Designing a minibinder for a Streptosporangiaceae anti-proliferative domain protein

The starting design is a helical minibinder of 93 residues. Its target is an anti-proliferative protein domain-containing protein from Streptosporangiaceae, possibly just one domain of it.

Target sequence: MNASDGTAEARTAARWWADRLIEEADPDTGEDATDAAIWTARKLAQRPTLEQAEAFRQALEEAILDGPVSHPSWQTAIERDDPKWGSGLRDIGTDWGPDETLGNALEAAGLDGRSLGLLPAKTVMWISPGEVGVALGYGGQVQRLDVS

Starting binder: SVFLPNYSEEELMEILEILEKMPPKDLKALAKISPYLLFTVLASAYKELKKAGYKEEAEKALEIFEMVESFAEEEDNEEYKEFLKEIRELIKQ

Computed backbone of the complex, before any changes:
């Protein structure tokens, strides 16, 4: 694995989260979901404008470059030729609500909790040299994003 | 990090009316699929409507909050308890 400055990884990660804000589909959370609950969840949320979503994308990309990409484990993963080395030290996610990285990016974009509800709950993204993975739901299968 | 939603008083009243009319089954389902939004909108409704002098509506929001809280306690986990603690602190501010 060649050295990575994290630019492609940060762009890929930020784009993935921002797309959640503008896509119409919400994930089905299981057998307990009802049409009324899904309709109400969509009514409570507020879709940002494309301009706001782009502002969020940019703020998140910068936060990832300043945080996960700048974490010492990034260089160690490169040196070990093991992109998953220390990946838990570079994750971002939503659990019951967005973590600080996601929340700060939303705030920088002029968004509030109405748009936060568009992000999938219980989601973790791991950011590594050459690899960005995301798991939807606790115990969900890791989906590797196309880093280009 | 907990960010309260930015609804107008009119929007909060419309939302509260919707939630008040939801059968308990649907409200429980909503609490499972969108807990962050549901708890934060109820906290915002309580806080903002109380401040605006709509005491009955604010108390209804709190009643629904407590009902939803009781549904979610059946799922019981530590991250969930921390989330609720943060929301209740925001209500007090």
């Amino acid at each position: 694995m060649n050295a990575s400055d994290g630019t492609a990884e940060a762009r890929t990660a930020a784009r993935w989260w921002a797309d959640r804000l503008i896509e119409e589909a919400d994930p089905d959370t299981g057998e307990d979901a009802t049409d009324a609950a899904i309709w109400t969840a969509r009514k409570l949320a507020q879709r940002p404008t494309l301009e706001q979503a782009e502002a969020f994308r940019q703020a998140l990309e910068e936060a990832i470059l300043d945080g996960p990409v700048s974490h010492p484990s990034w260089q160690t993963a490169i040196e070990r030729d093991d992109p998953k080395w220390g990946s838990g030290l570079r994750d971002i996610g939503t659990d019951w609500g967005p973590d600080e990285t996601l929340g700060n990016a939303l705030e920088a974009a002029g968004l509030d909790g109405r748009s936060l509800g568009l992000l999938p709950a219980k989601t973790v993204m791991w950011i590594s040299p050459g690899e960005v993975g995301v798991a939807l739901g606790y115990g969900g299968q890791v989906q590797r994003l196309d880093v280009s | 990090s907990v960010f309260l939603p930015n609804y107008s008083e009119e929007e909060l009243m419309e939302i509260l009316e919707i939630l008040e009319k939801m059968p308990p089954k649907d409200l429980k389902a909503l609490a499972k699929i969108s807990p962050y939004l549901l708890f934060t909108v109820l906290a915002s409704a309580y806080k903002e409507l109380k401040k605006a002098g709509y005491k009955e509506e604010a108390e209804k929001a709190l009643e629904i909050f407590e009902m939803v809280e009781s549904f979610a306690e059946e799922e019981d986990n530590e991250e969930y308890k921390e989330f609720l603690k943060e929301i209740r602190e925001l209500i007090k501010q």

All structures and changes in binding here come from computation, not experiment. Residues belong to the binder unless marked as the target's.

The binder's opening loop lies along target D112 to L116. Helices 1 and 2 and the start of helix 3 cover the target helix running from A36 to L44, while helices 3 and 5 meet target W96. Each variant is built on, and compared with, the incumbent, the best design so far.

1. Does the F3→M variant retain less affinity than the incumbent? No, it is predicted to retain about the same. In the opening loop, F3 rests against target E107, G113 and L116, whereas methionine lies against target L106 and D112. P35 gains a contact, and N6 and V41 lose theirs. The exchanges seem to cancel, and the incumbent stays.

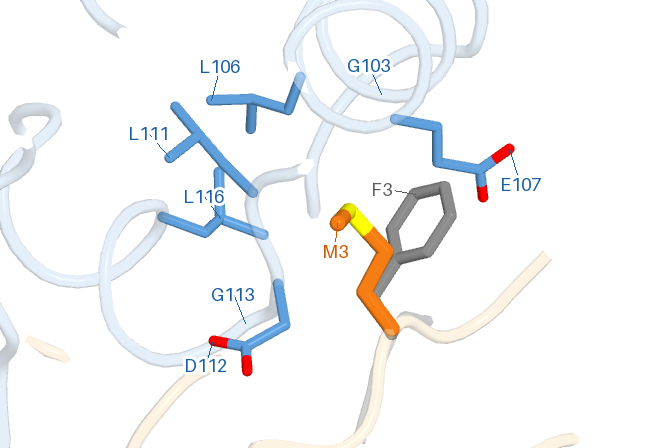
F3→M near target L106, E107, D112, G113 and L116, with the old side chain gray, the new one orange and target residues blue. Each close-up shows one of several predicted models, with close polar atoms joined by dashes; the text counts only contacts that most of the models share.

2. Does Y7→F + L30→V + V41→A affect binding? It seems to: predicted binding weakens sharply, and no reliable complex emerges. In the incumbent, loop residue Y7 hydrogen-bonds to the backbone of target L44, L30 in helix 2 covers target A37, T40 and A41, and V41 in helix 3 touches target L44. Removing a hydroxyl and shrinking two nonpolar side chains could each hurt, so the blame cannot be assigned.

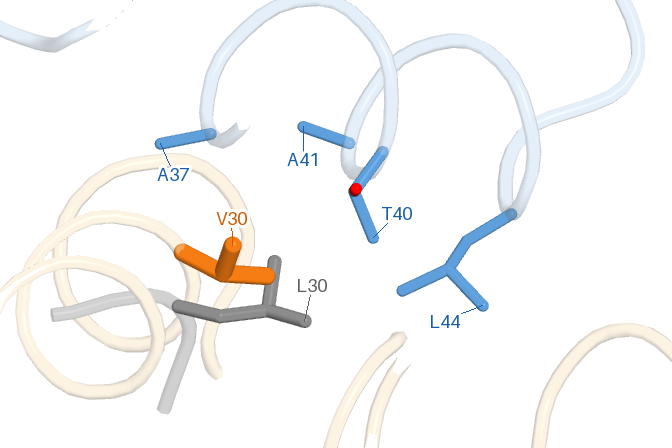
L30→V beside target A37, T40, A41 and L44.

3. What happens when the binder carries P5→A + A29→E + L30→D? Binding probably deteriorates severely, and the binder cannot be placed with confidence. Loop residue P5 normally meets target G113 and R114, and A29 in helix 2 sits near target D32. Putting acids by that aspartate and on L30's largely nonpolar patch is plausibly costly, but no mutation is isolated.

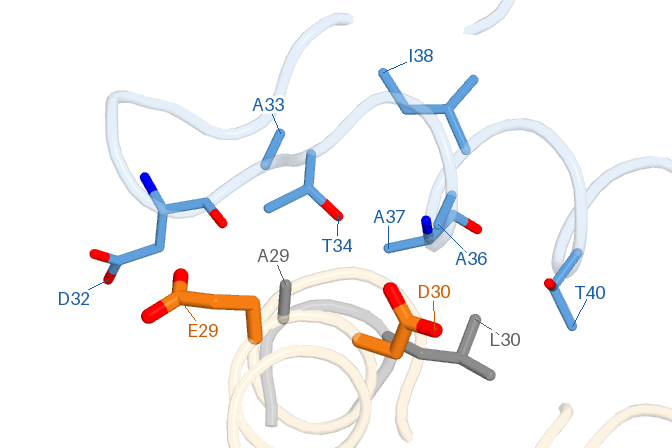
L30→D and A29→E near target D32, T34, A37 and T40, with the variant laid onto the earlier design's pose.

4. Is the L37→E variant expected to hold less affinity? Yes, far less, with no dependable pose. L37, in helix 3, nestles against target L44, A45 and G117. These offer no countercharge, so a glutamate would probably give up its water for little return.

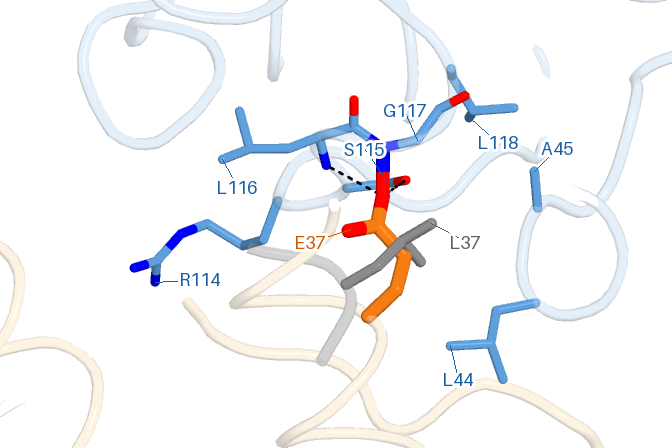
L37→E among target L44, A45 and R114 to L118.

5. Does Y80→I change how well the binder binds? The prediction suggests not. Isoleucine keeps the tyrosine's contact from helix 5 to target W96, and only N6's packing against target D112 drops away. An aromatic ring appears unnecessary here. The incumbent keeps Y80.

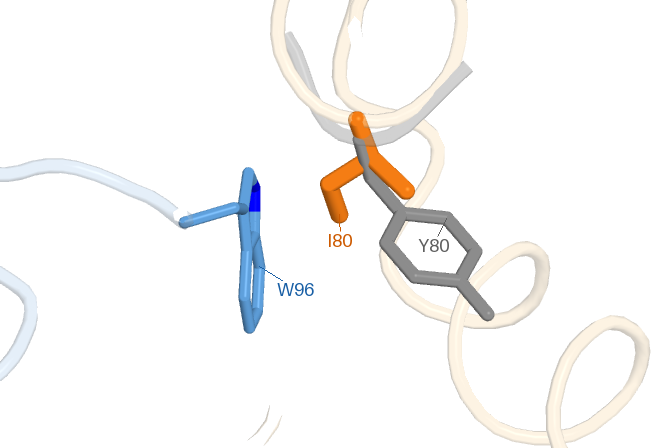
Y80→I beside target W96.

6. What becomes of binding with D26→H? It probably deteriorates. D26, in helix 2, hydrogen-bonds to target T34 and touches target A36. Histidine leans on target A33 and A36 without making that bond, and K32 loses its salt bridge to target D32. New contacts from A29 and L37 apparently do not repay the polar losses.

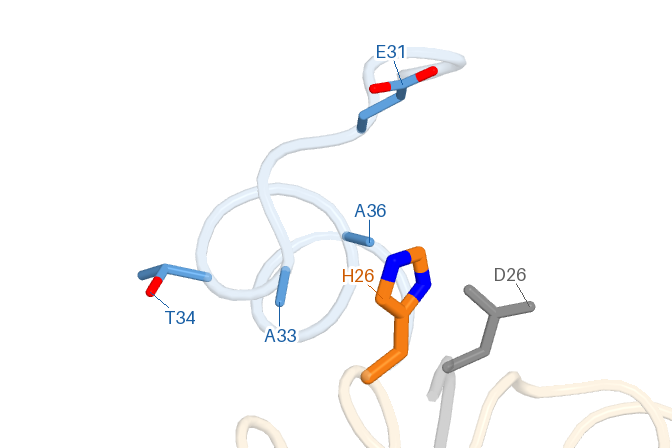
D26→H near target E31, A33, T34 and A36.

7. Does the V41→E variant retain less affinity? Yes, much less is predicted, and its placement is uncertain. Valine's contact with target L44 lapses in the F3→M variant without evident harm, so the likelier problem is bringing a charge into nonpolar surroundings.

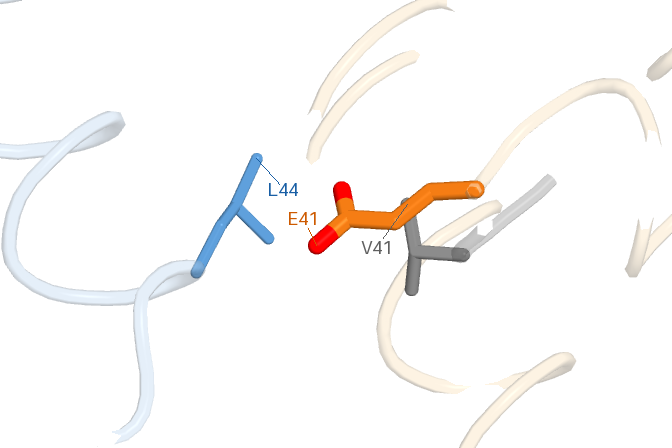
V41→E beside target L44.

8. Does Y80→L make a difference? It seems to: modelled binding weakens. Unlike tyrosine or isoleucine, leucine only grazes target W96. The distant opening loop also loosens, losing contacts with target L116 and R114 and N6's hydrogen bond to target D112. Actually reaching the tryptophan may matter more at position 80 than simply being hydrophobic.

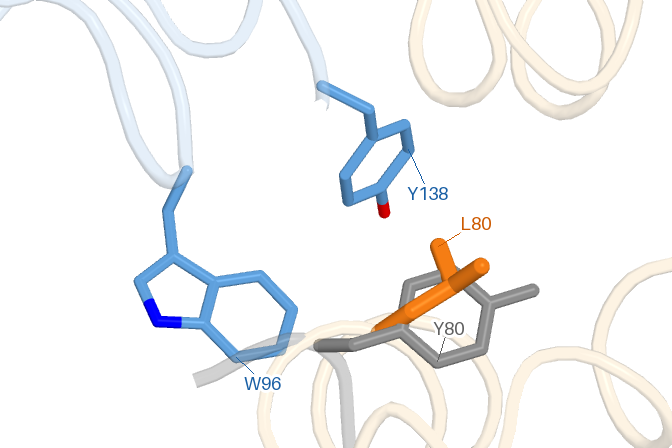
Y80→L near target W96 and Y138.

9. How does binding respond to E79→Q? It probably stays level. E79, in helix 5, lies against the like-charged target D95. Glutamine keeps the contact, removes the charge and hydrogen-bonds to target Y138, while V41 slips off target L44. The repulsion may cost little, and the mutation is not kept.

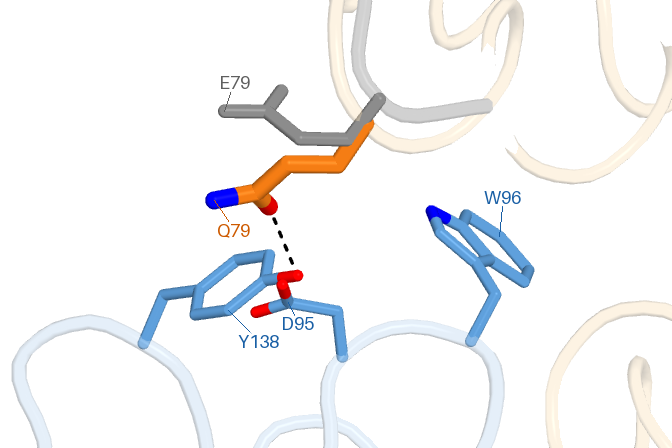
E79→Q near target D95, W96 and Y138.

10. Does the F3→L variant hold less affinity? No, computed affinity is about the same. Leucine still meets target E107 and L116, giving up only target G113. Along with methionine, this suggests that position 3 accepts various sizeable nonpolar side chains. The starting design remains the incumbent.

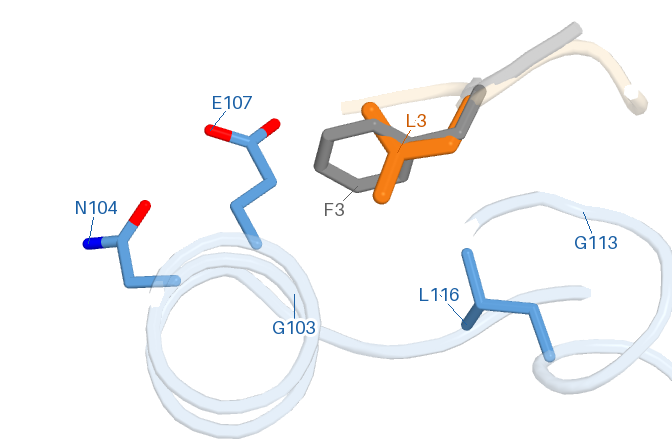
F3→L near target E107, G113 and L116.

11. Does Y80→K affect binding? It seems to: predicted binding improves. Lysine keeps the contact with target W96, as its long hydrocarbon stem allows, and its charge may suit the aromatic ring. A72 now touches that tryptophan too, Y36 forms a backbone-to-backbone hydrogen bond with it, and P35 reaches target A121. This variant becomes the incumbent.

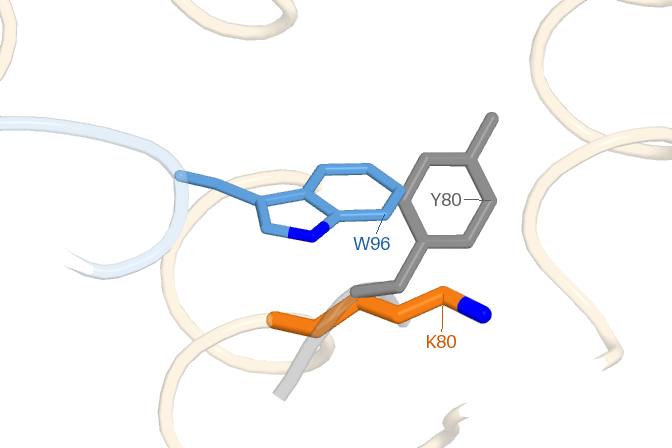
Y80→K beside target W96.

12. What happens with F3→M + A29→S + E79→D? Binding probably improves. Methionine trades target E107 and L116 for target D112. Where alanine only skims the surface, serine hydrogen-bonds to the backbone of target T34. D79 still sits against the like-charged target D95, and K32 gains a hydrogen bond to target K122 involving the backbone. The serine is an appealing explanation, since F3→M alone was neutral earlier, but it is not tested separately. All three mutations are carried forward.

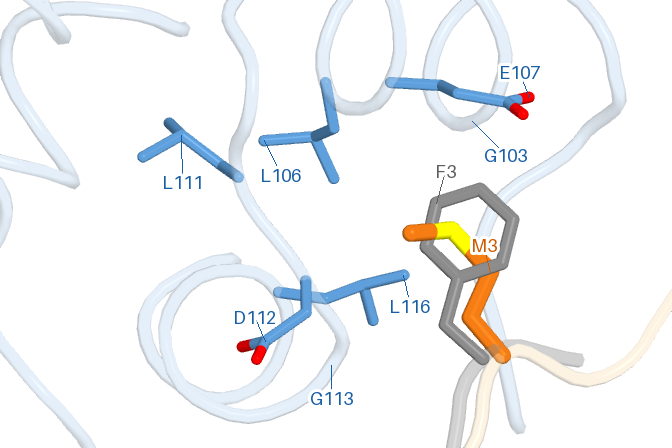
F3→M near target L106, E107, D112, G113 and L116.

13. Does the L84→V variant retain less affinity? Yes, it is predicted to retain less. L84, in helix 5, presses against target W96, which the shorter valine hardly reaches. D79 also loses its packing against target D95. Side-chain length seems to matter for keeping this helix seated.

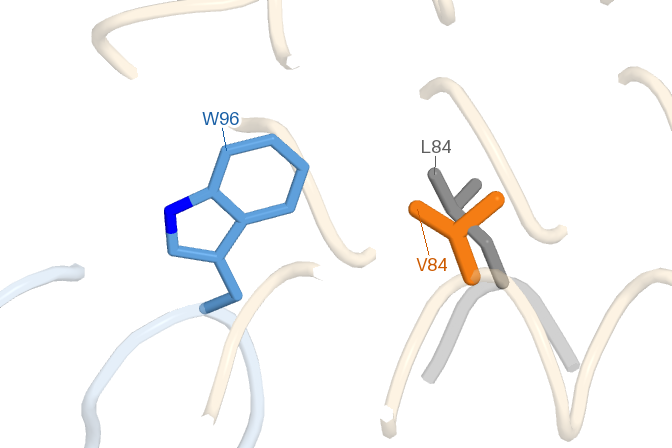
L84→V beside target W96.

14. Does A43→L alter binding? It seems to: modelled binding improves. Neither residue makes lasting contact with the target from this spot in helix 3. Elsewhere, L4 gains a backbone-to-backbone hydrogen bond with target G113, while N6 and Y36 lose their backbone hydrogen bonds to target D112 and W96. These contacts do not explain the gain, though firmer packing within the binder might. The variant becomes the incumbent.

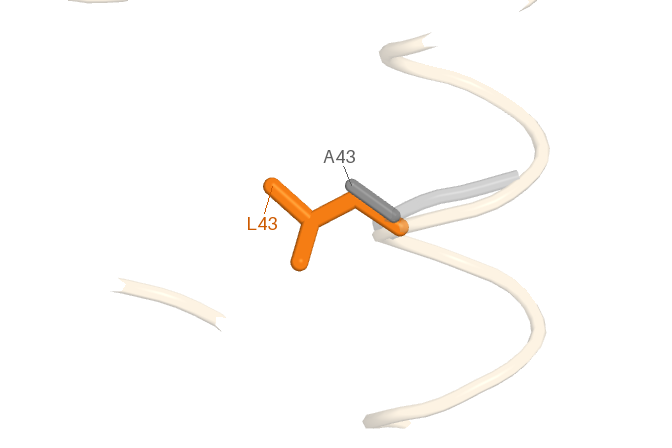
A43→L, with no target residue close enough to be drawn.

15. What happens when the binder carries L19→Q? Binding probably deteriorates sharply. In helix 1, leucine only brushes target T40, and glutamine only brushes target L44. M3 loses target L116, yet the N6 and Y36 hydrogen bonds return. So little interface change hardly accounts for the drop. Perhaps a polar group disturbs the binder's own core.

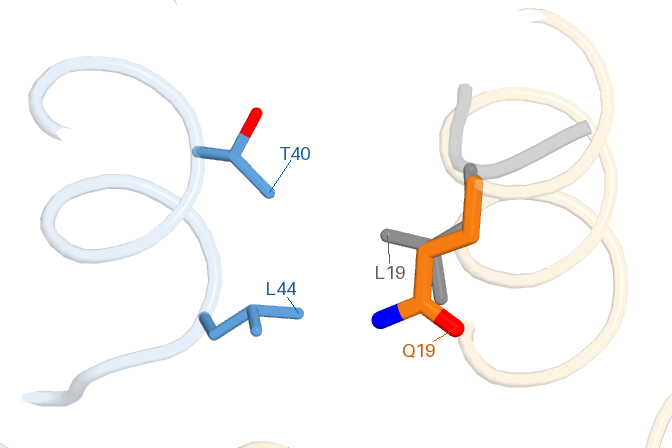
L19→Q near target T40 and L44.

16. Is the D26→R variant expected to retain less affinity? Yes, far less, and no trustworthy pose is found. Arginine is long and positive where aspartate is short and accepts a hydrogen bond from target T34. As with histidine, a bulkier residue seems unable to fill that role.

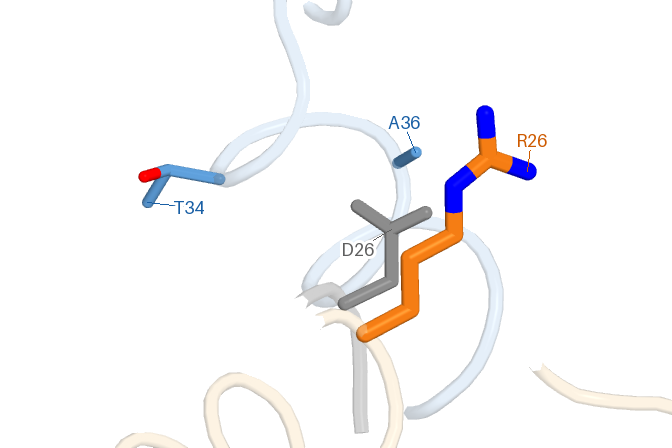
D26→R near target T34 and A36.

17. Does P35→R affect binding? It seems to: computed binding weakens. P35 sits at the start of helix 3, against target W96. Arginine keeps that contact and adds a salt bridge to target D95, plus hydrogen bonds to that residue's backbone and to target Y138. However, it also crowds the positive target K122, which loses its bonds to K32 and E75, and I33 leaves target T29. The disruption, perhaps with the loss of proline's rigidity, appears to outweigh the new bonds.

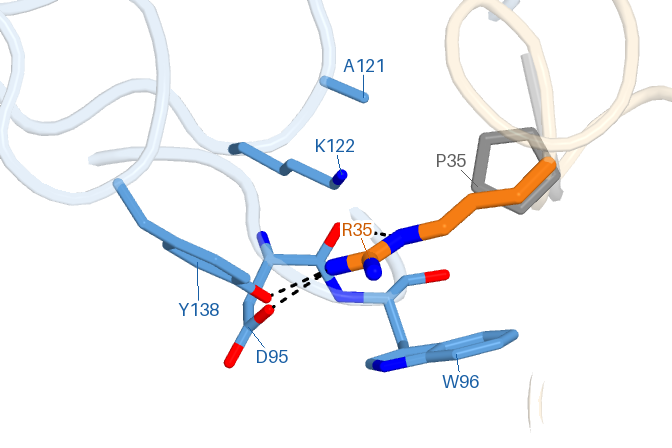
P35→R among target D95, W96, A121, K122 and Y138.

18. What becomes of binding with I15→L + E75→I + N77→S? It probably deteriorates greatly. In helix 1, leucine preserves the contact with target L44. In the loop before helix 5, isoleucine touches target W96 but cannot replace E75's hydrogen bond to it or its salt bridge to target K122. Serine gives up N77's faint contacts with target D95 and Y138, while K32 and I33 lose target K122 and T29. E75→I is the natural suspect, though it is not isolated.

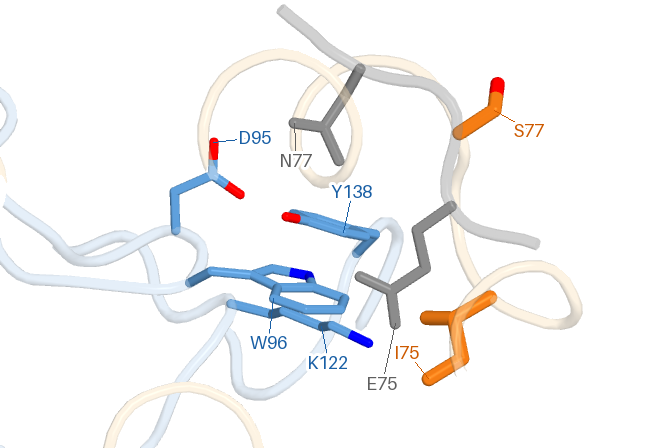
E75→I and N77→S near target D95, W96, K122 and Y138.

The best design overall is variant 14, which carries F3→M + A29→S + A43→L + E79→D + Y80→K. It is predicted to bind far better than the start, with a confidently modelled interface.

Final binder: SVMLPNYSEEELMEILEILEKMPPKDLKSLAKISPYLLFTVLLSAYKELKKAGYKEEAEKALEIFEMVESFAEEEDNEDKKEFLKEIRELIKQ

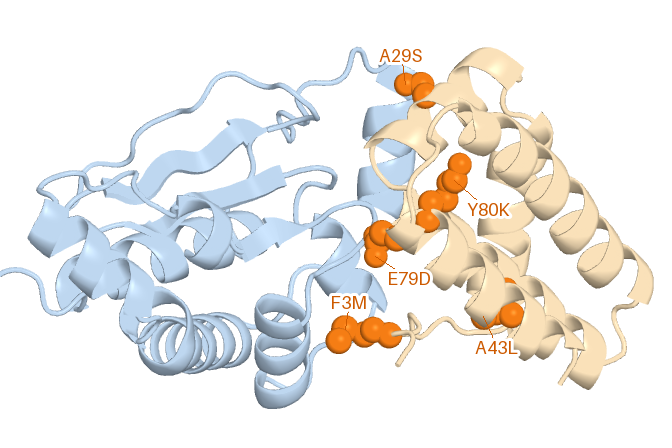
The whole final complex, with the target pale blue, the binder pale orange and side chains that differ from the start as orange spheres.

What does this target want from a binder? Along its helix from A36 to L44 and the adjoining A45, the predictions favor nonpolar cover from I15, L30, I33, L37 and V41, with small hydrogen-bonding residues, D26 and probably S29, beside target T34. The opening loop lies along target D112 to L116, with Y7 and E11 meeting target R114, and position 3 takes phenylalanine, leucine or methionine.

Around target W96, they favor a close enclosure by P35, Y36, F39, A72, F83, a full-length leucine at 84 and lysine at 80. E75 bonds to both that tryptophan and target K122, while position 79 tolerates an acid or an amide. Away from direct packing, leucine is favored at 19 and 43.

The predictions argue against acids at 37 or 41, bulky replacements for D26, arginine at 35, glutamine at 19, and side chains that fall short of target W96. Extra hydrogen bonds and salt bridges are not enough in themselves, especially when they displace interactions already in place.